Design review of a minibinder against aldehyde-activating protein

The target was aldehyde-activating protein from Alphaproteobacteria.

Target sequence: MRGQKLCLGRTSLLCDRAHVVARNGRPDMIYHAQCACGAVKMEADGEPLVQCYCHCNSCRSRTGSPVSAPVLWPRPKIRFVSGEDKLRRYSKNNHPEGGVLTCGVCNGLVGVYLADAGLFDIFAGLFSDLKFTPTVHLNYENAVLPIKDGLPKLKDMPADWGGSGEFMVE

Starting binder: QEKQEELERQAEAVLRWAATMALKMAKYKSAGEDDPEKVARKQRKMLERSLEPIRKFLEKVREALQ

In silico complex, binder last:
Amino acid sequence: MRGQKLCLGRTSLLCDRAHVVARNGRPDMIYHAQCACGAVKMEADGEPLVQCYCHCNSCRSRTGSPVSAPVLWPRPKIRFVSGEDKLRRYSKNNHPEGGVLTCGVCNGLVGVYLADAGLFDIFAGLFSDLKFTPTVHLNYENAVLPIKDGLPKLKDMPADWGGSGEFMVE
Amino acid sequence: QEKQEELERQAEAVLRWAATMALKMAKYKSAGEDDPEKVARKQRKMLERSLEPIRKFLEKVREALQ
Repeated sequence: MRGQKLCLGRTSLLCDRAHVVARNGRPDMIYHAQCACGAVKMEADGEPLVQCYCHCNSCRSRTGSPVSAPVLWPRPKIRFVSGEDKLRRYSKNNHPEGGVLTCGVCNGLVGVYLADAGLFDIFAGLFSDLKFTPTVHLNYENAVLPIKDGLPKLKDMPADWGGSGEFMVE
Repeated sequence: QEKQEELERQAEAVLRWAATMALKMAKYKSAGEDDPEKVARKQRKMLERSLEPIRKFLEKVREALQ
């Protein structure tokens, strides 16, 4: 697909029609996600960079689940359709832009902005129209629920994301 | 015999994922760069970096089979 200029400088109605026609030659590649109460609504443009399981201590603490399911996009591919003003942000290390985003109405987890990498995580369970097809496990050294599904198991993170890049036998 | 086949399938999965992810990240990191030579250099560098994790994992598989 040849790159076209983004429609960001057009009206949303005209951009919506042009977007459907010009979306990398693939029809209807916008995915929709929302918080538990629906006050925060998001669109994710195109296929994600990666769908994964994350076993890290931080994700387990945030979700109360033995494993989480992040779906990662470049930040410019994520648009808040409504409720952006209702978001709350938490950063353990006081990052000026990045951090965990929750809905200020229902306290539901929305996503994580990985600002230094330019990536935005929306958990798979928030999408109404994205089939969860994970390709990798992250932070498997911290797993409390081992999953022998044949997928690659990273000890922590890819080297490009600040980890060791090491894989584990499942 | 079953364990050997399981480890081999996992090694294949690692190879496939690492190669796919390296290409995806190379394309993402080079988006917006107009100079084709710089784009090619970035993409080659990203692909080269993906090979070391694979080599390390294959060593772990080899050790597990001994």

All structures and outcomes described here were predicted by a model, and none was measured in an experiment.

Computed for L7V and K56Q in round 1: weaker binding than the starting design, which remained the template. In the binder's first helix, L7 had rested against target V169, a contact the shorter valine did not sustain. Position 56 only grazed target E166 before and after, so the lost hydrophobic contact seemed the likelier cause.

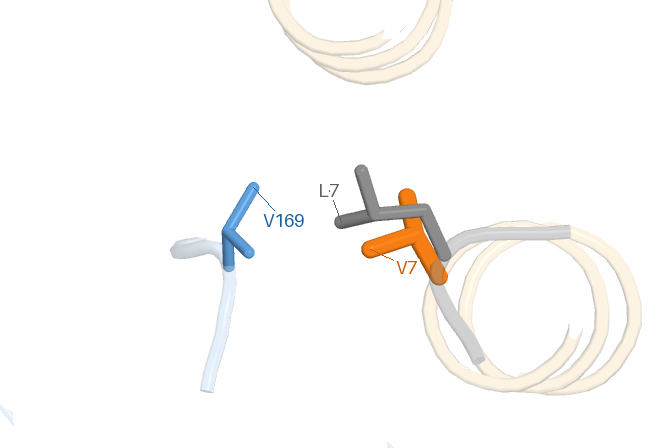
L7V beside target V169, with the old side chain gray, the new one orange and the target blue. These views use one predicted model apiece and draw its polar contacts as dashes; the text goes by what most predictions agree on, which may be fewer bonds.

What Y28S and M46F produced in round 2 was far weaker predicted binding, with no reliable placement of the binder. Binder Y28 had leaned on target P74 and hydrogen-bonded to the G118 backbone, a reach serine could hardly match. Second-helix M46 had only brushed target D160, but its mutation may also have contributed.

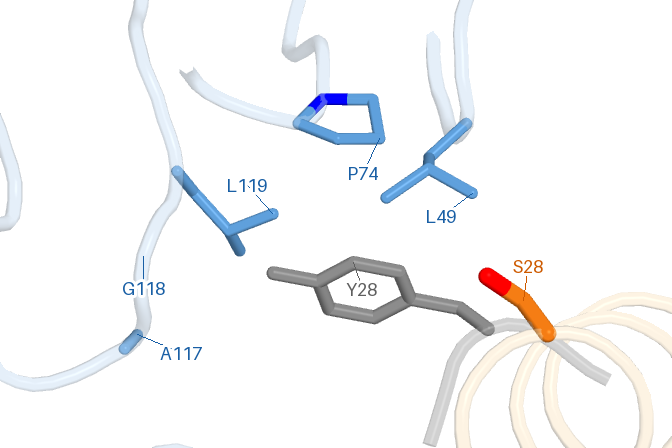
Y28S overlaid on the template pose, with target P74 and G118.

As a result of E6Q and P53N in round 3, predicted affinity was gained, and this design became the template. Binder Q6 replaced a like-charge pairing with a hydrogen bond to target E170. N53 kept proline's contacts with target G165 and F167 and added a hydrogen bond to the G165 backbone. Removing proline may also have steadied the second helix, though neither mutation was tested alone.

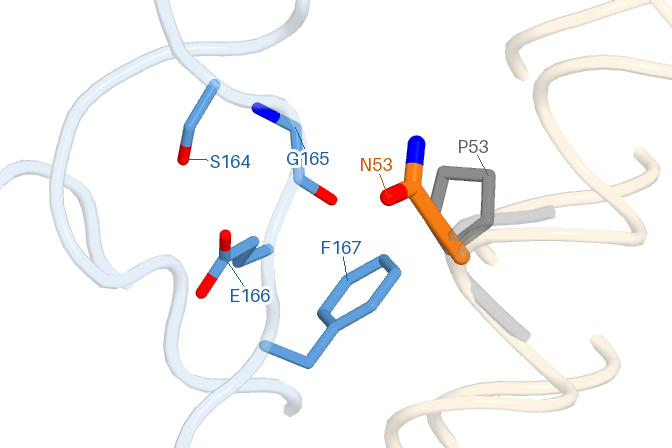
P53N with target S164 through F167.

Round 4, Q10F with Y28H: a far worse binder in the model, with no dependable pose. First-helix Q10 had hydrogen-bonded to the target backbone at L151, M168 and E170, which a phenylalanine side chain cannot do. Histidine also offered a smaller, more polar ring to target P74 and L119.

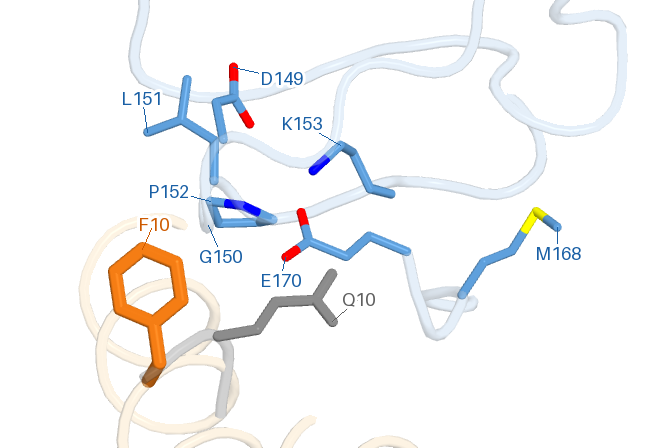
Q10F overlaid on the template pose, with target L151, M168 and E170.

If I had to sum up the prediction for F57G in round 5, it would be much worse. The binder's F57 ring had reached from the second helix across target F167, M168 and V169. Glycine removed that hydrophobic surface and probably loosened the helix, and no convincing complex emerged.

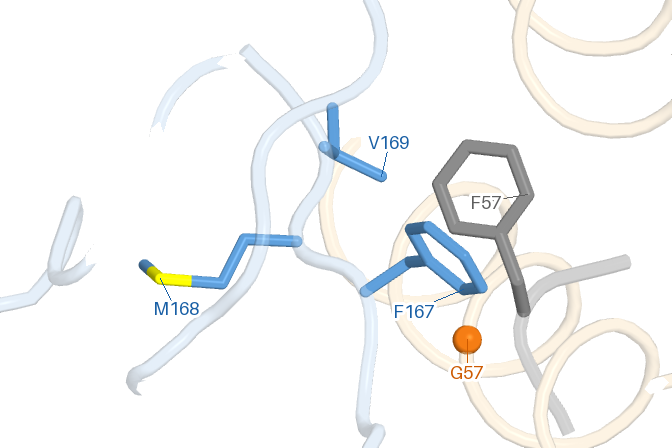
F57G overlaid on the template pose, with target F167, M168 and V169.

Computed for Q10F alone in round 6: weaker binding. The ring touched target G150 through K153, V169 and E170, but glutamine's backbone hydrogen bonds were gone, and binder Q6, L7 and A13 lost their contacts too. Broader packing apparently could not replace those interactions. The milder decline than in round 4 suggested that Y28H had added harm there.

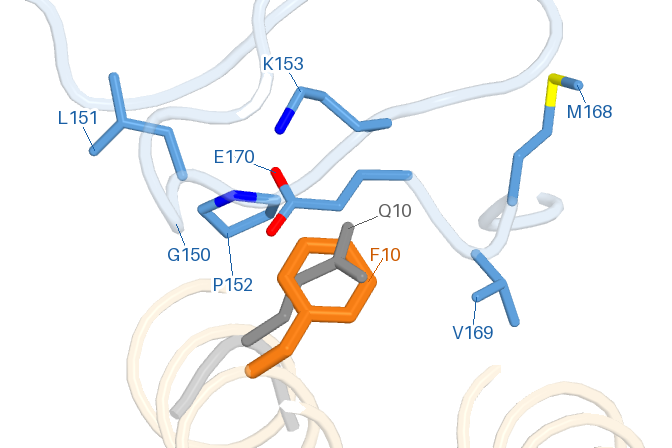
Q10F with target G150 through K153 and M168 through E170.

What Q10N and N53S produced in round 7 was much weaker modelled binding and an uncertain pose. Both mutations kept a polar side chain but shortened it. That may have put the target backbone out of reach, at L151, M168 and E170 for binder position 10 or at G165 for position 53.

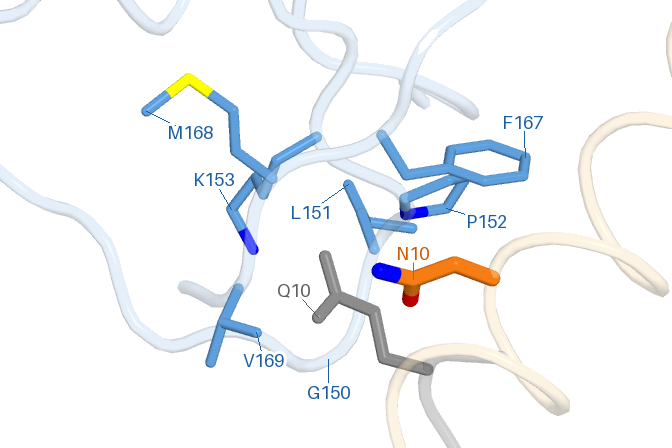
Q10N with target L151, P152 and M168.

As a result of Y28A in round 8, a great deal of predicted affinity was lost, and the binder could not be placed with confidence. Alanine removed the ring that had lain against target P74 and L119. This single mutation suggested that the patch near the end of the first helix was an important anchor.

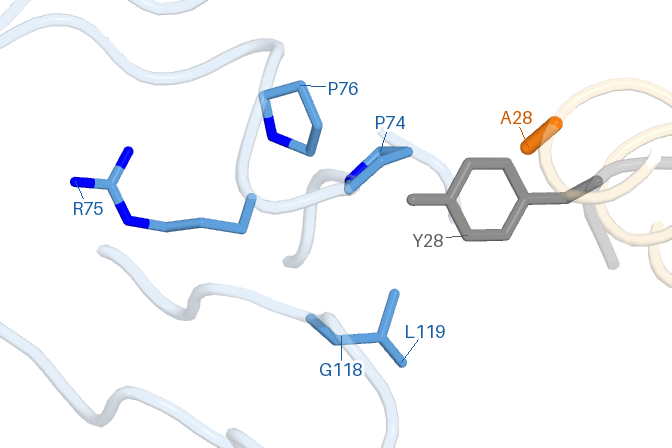
Y28A overlaid on the template pose, with target P74, G118 and L119.

Round 9, M46D with F57L: a far worse predicted binder. D46 brought a negative charge close to target D160, while L57 held target F167 but let go of M168 and V169. Binder K29 gained a salt bridge to target D160, and binder K60 lost its bridge to target E166.

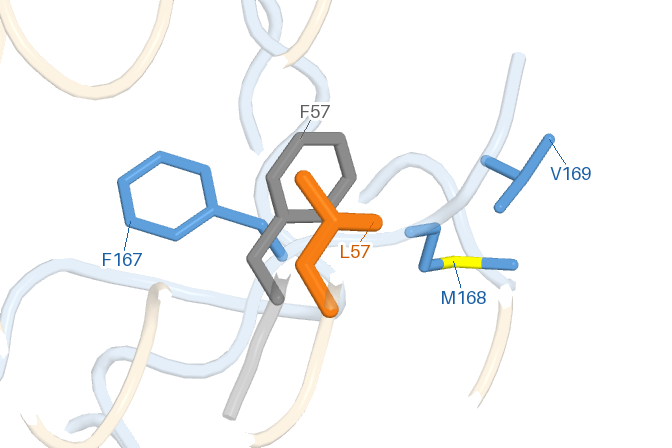
F57L with target F167, M168 and V169.

Summed up briefly, the prediction for F57L alone in round 10 was far worse. Leucine again reached only target F167, and binder Q6 lost its hydrogen bond to target E170. The large decline therefore did not require M46D. Hydrophobicity alone seemed insufficient without the breadth of the ring.

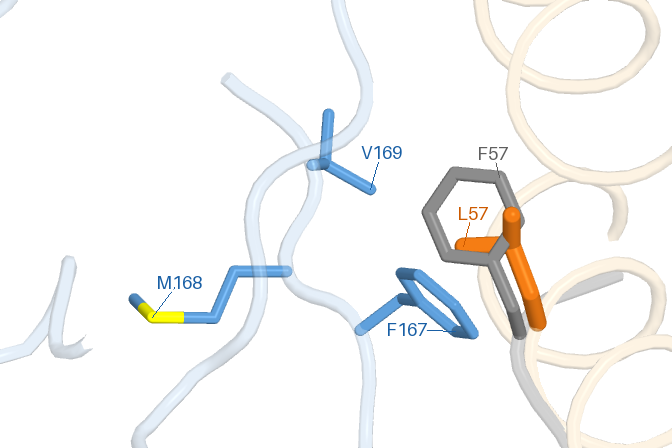
F57L alone, with target F167, M168 and V169.

Computed for A13K and F57M in round 11: much weaker binding, without a trustworthy pose. Lysine put a long, charged chain where first-helix A13 had met target P152, and flexible methionine replaced the ring against target F167 through V169. Either could have been responsible.

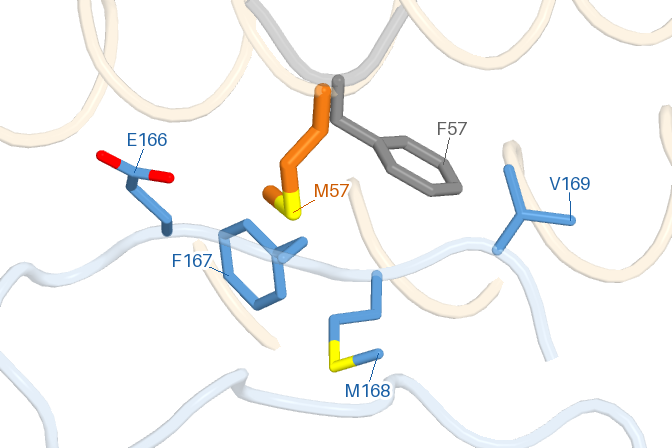
F57M overlaid on the template pose, with target E166 through V169.

What Q10R produced in round 12 was far weaker predicted binding. Arginine might have seemed a natural partner for target E170, but no reliable complex formed. Its longer side chain only donates hydrogen bonds, so it probably could not replace an amide able both to donate to and accept from the target backbone.

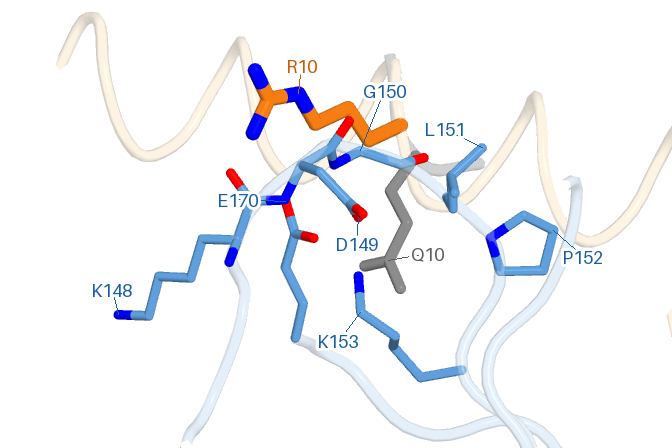
Q10R overlaid on the template pose, with target L151, K153 and E170.

As a result of A13Y in round 13, modelled affinity was lost. Tyrosine kept alanine's contact with target P152 and extended to G150 and L151. The contacts did not explain the decline, though a bulky ring may have fitted awkwardly against this loop.

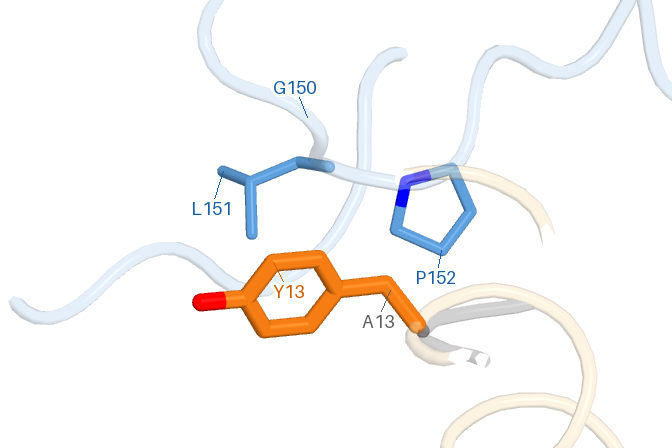
A13Y with target G150, L151 and P152.

Round 14, M46H: essentially no change in predicted binding, so the template stayed. Histidine hydrogen-bonded to target D160, which methionine had scarcely reached. Binder M25 also met that aspartate, and binder K29 formed a salt bridge with it. These additions brought no clear benefit, perhaps because polar contacts there competed with water.

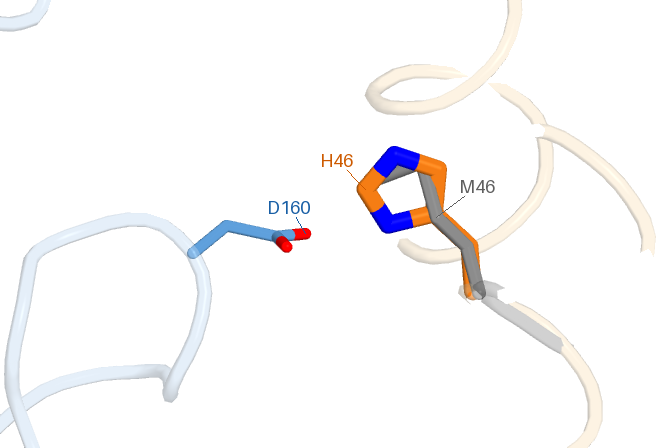
M46H with target D160.

If I had to sum up Q10W with K60E in round 15, the computed verdict would be far worse. Tryptophan hydrogen-bonded to target E170 and the L151 backbone, but gave up the backbone bonds to M168 and E170, and binder Q6 lost its hydrogen bond. K60E turned a salt bridge with target E166 into likely repulsion and dropped a bond to the F167 backbone. The effects could not be separated.

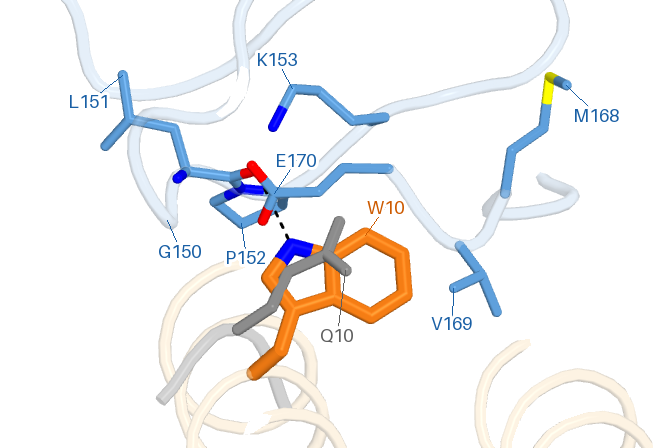
Q10W with target L151, M168 and E170.

Computed for S50A in round 16: tighter binding, and the mutation joined the template. Neither residue at this second-helix position made lasting contact with the target, although binder M46 now settled against target D160. Alanine favors helices more than serine does, so the benefit may have come from a steadier binder.

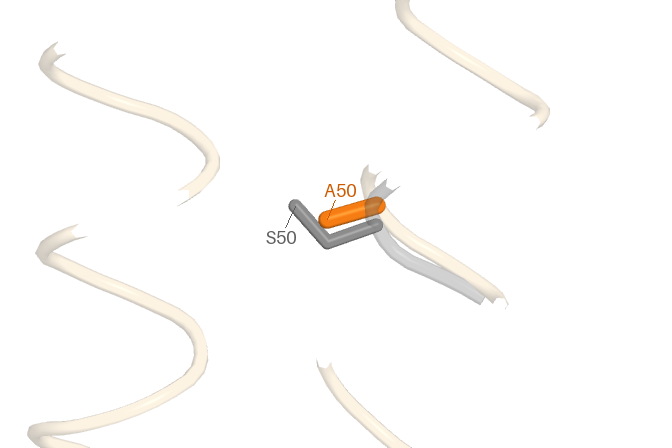
S50A, with no target residue near enough to draw.

What V14L and Y28V produced in round 17 was far weaker predicted binding, with no dependable placement. Binder V14 had nestled against target P152 and F167, where leucine may have been too large. Y28V removed a side chain that had touched target P74 and L119 and hydrogen-bonded to the A117 and G118 backbone. Given the earlier Y28A result, V14L could not be judged.

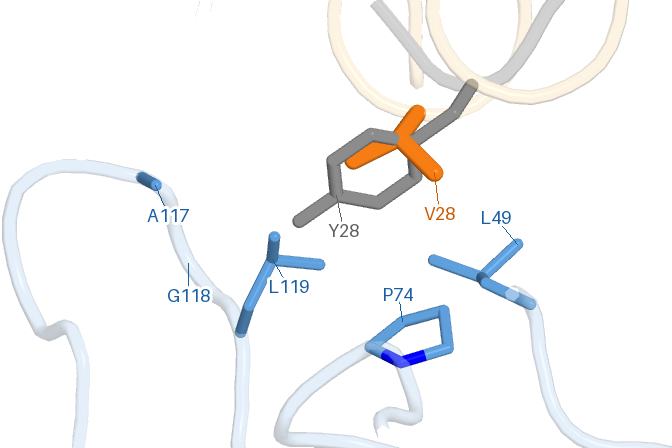
Y28V with target P74 and A117 through L119.

As a result of A19I and A64E in round 18, predicted affinity was gained, and both mutations were kept. First-helix position 19 had no persistent target contact either way, and second-helix E64 only skimmed target V169, against which alanine had rested. Binder Y28 lost its bond to target A117, and binder M46 its packing against target D160. The contacts did not explain the gain, which may have arisen within the binder's own fold.

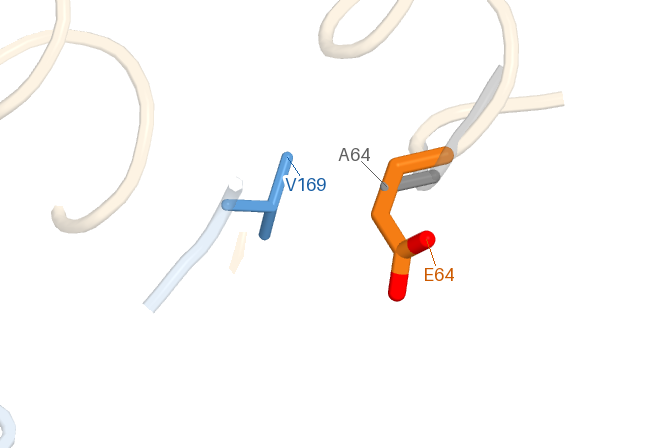
A64E with target V169.

The best design carried E6Q, A19I, S50A, P53N and A64E, and was predicted to bind far better than the start, with a confidently modelled interface.

Final binder: QEKQEQLERQAEAVLRWAITMALKMAKYKSAGEDDPEKVARKQRKMLERALENIRKFLEKVREELQ

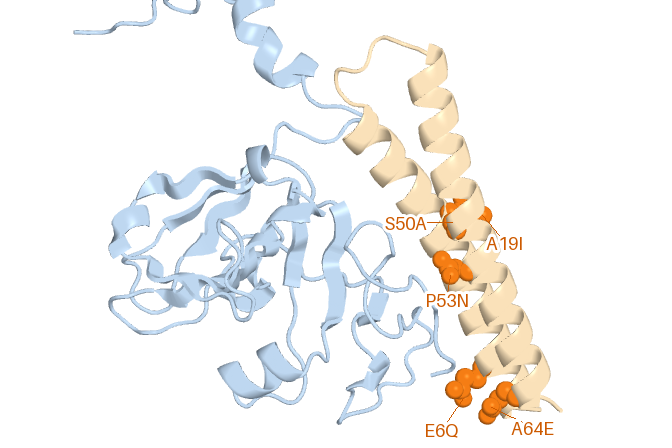
The whole final complex, with the target pale blue, the binder pale orange and side chains changed from the start as orange spheres.

The predictions favored a hydrophobic center against the target's C-terminal loops. Binder F57 spanned target F167 through V169, and neither leucine nor glycine could replace it. Binder L7 met target V169, while compact A13 and V14 sat against target P152. Binder W17, never varied, lay against target V136, P152, L154 and F167 and hydrogen-bonded to T135. Farther along the first helix, tyrosine was preferred at position 28, against target P74.

Around that center, the predictions favored polar side chains that reached the target backbone: glutamine at binder position 10 and, on evidence from paired mutations only, asparagine at 53 and lysine at 60, along with neutral glutamine at 6 beside target E170. They also favored alanine at binder position 50 and the I19 and E64 pair, despite little direct contact. They argued against shrinking Y28 or F57, enlarging Q10 or A13 and, less certainly, placing acidic side chains beside target D160, E166 or E170.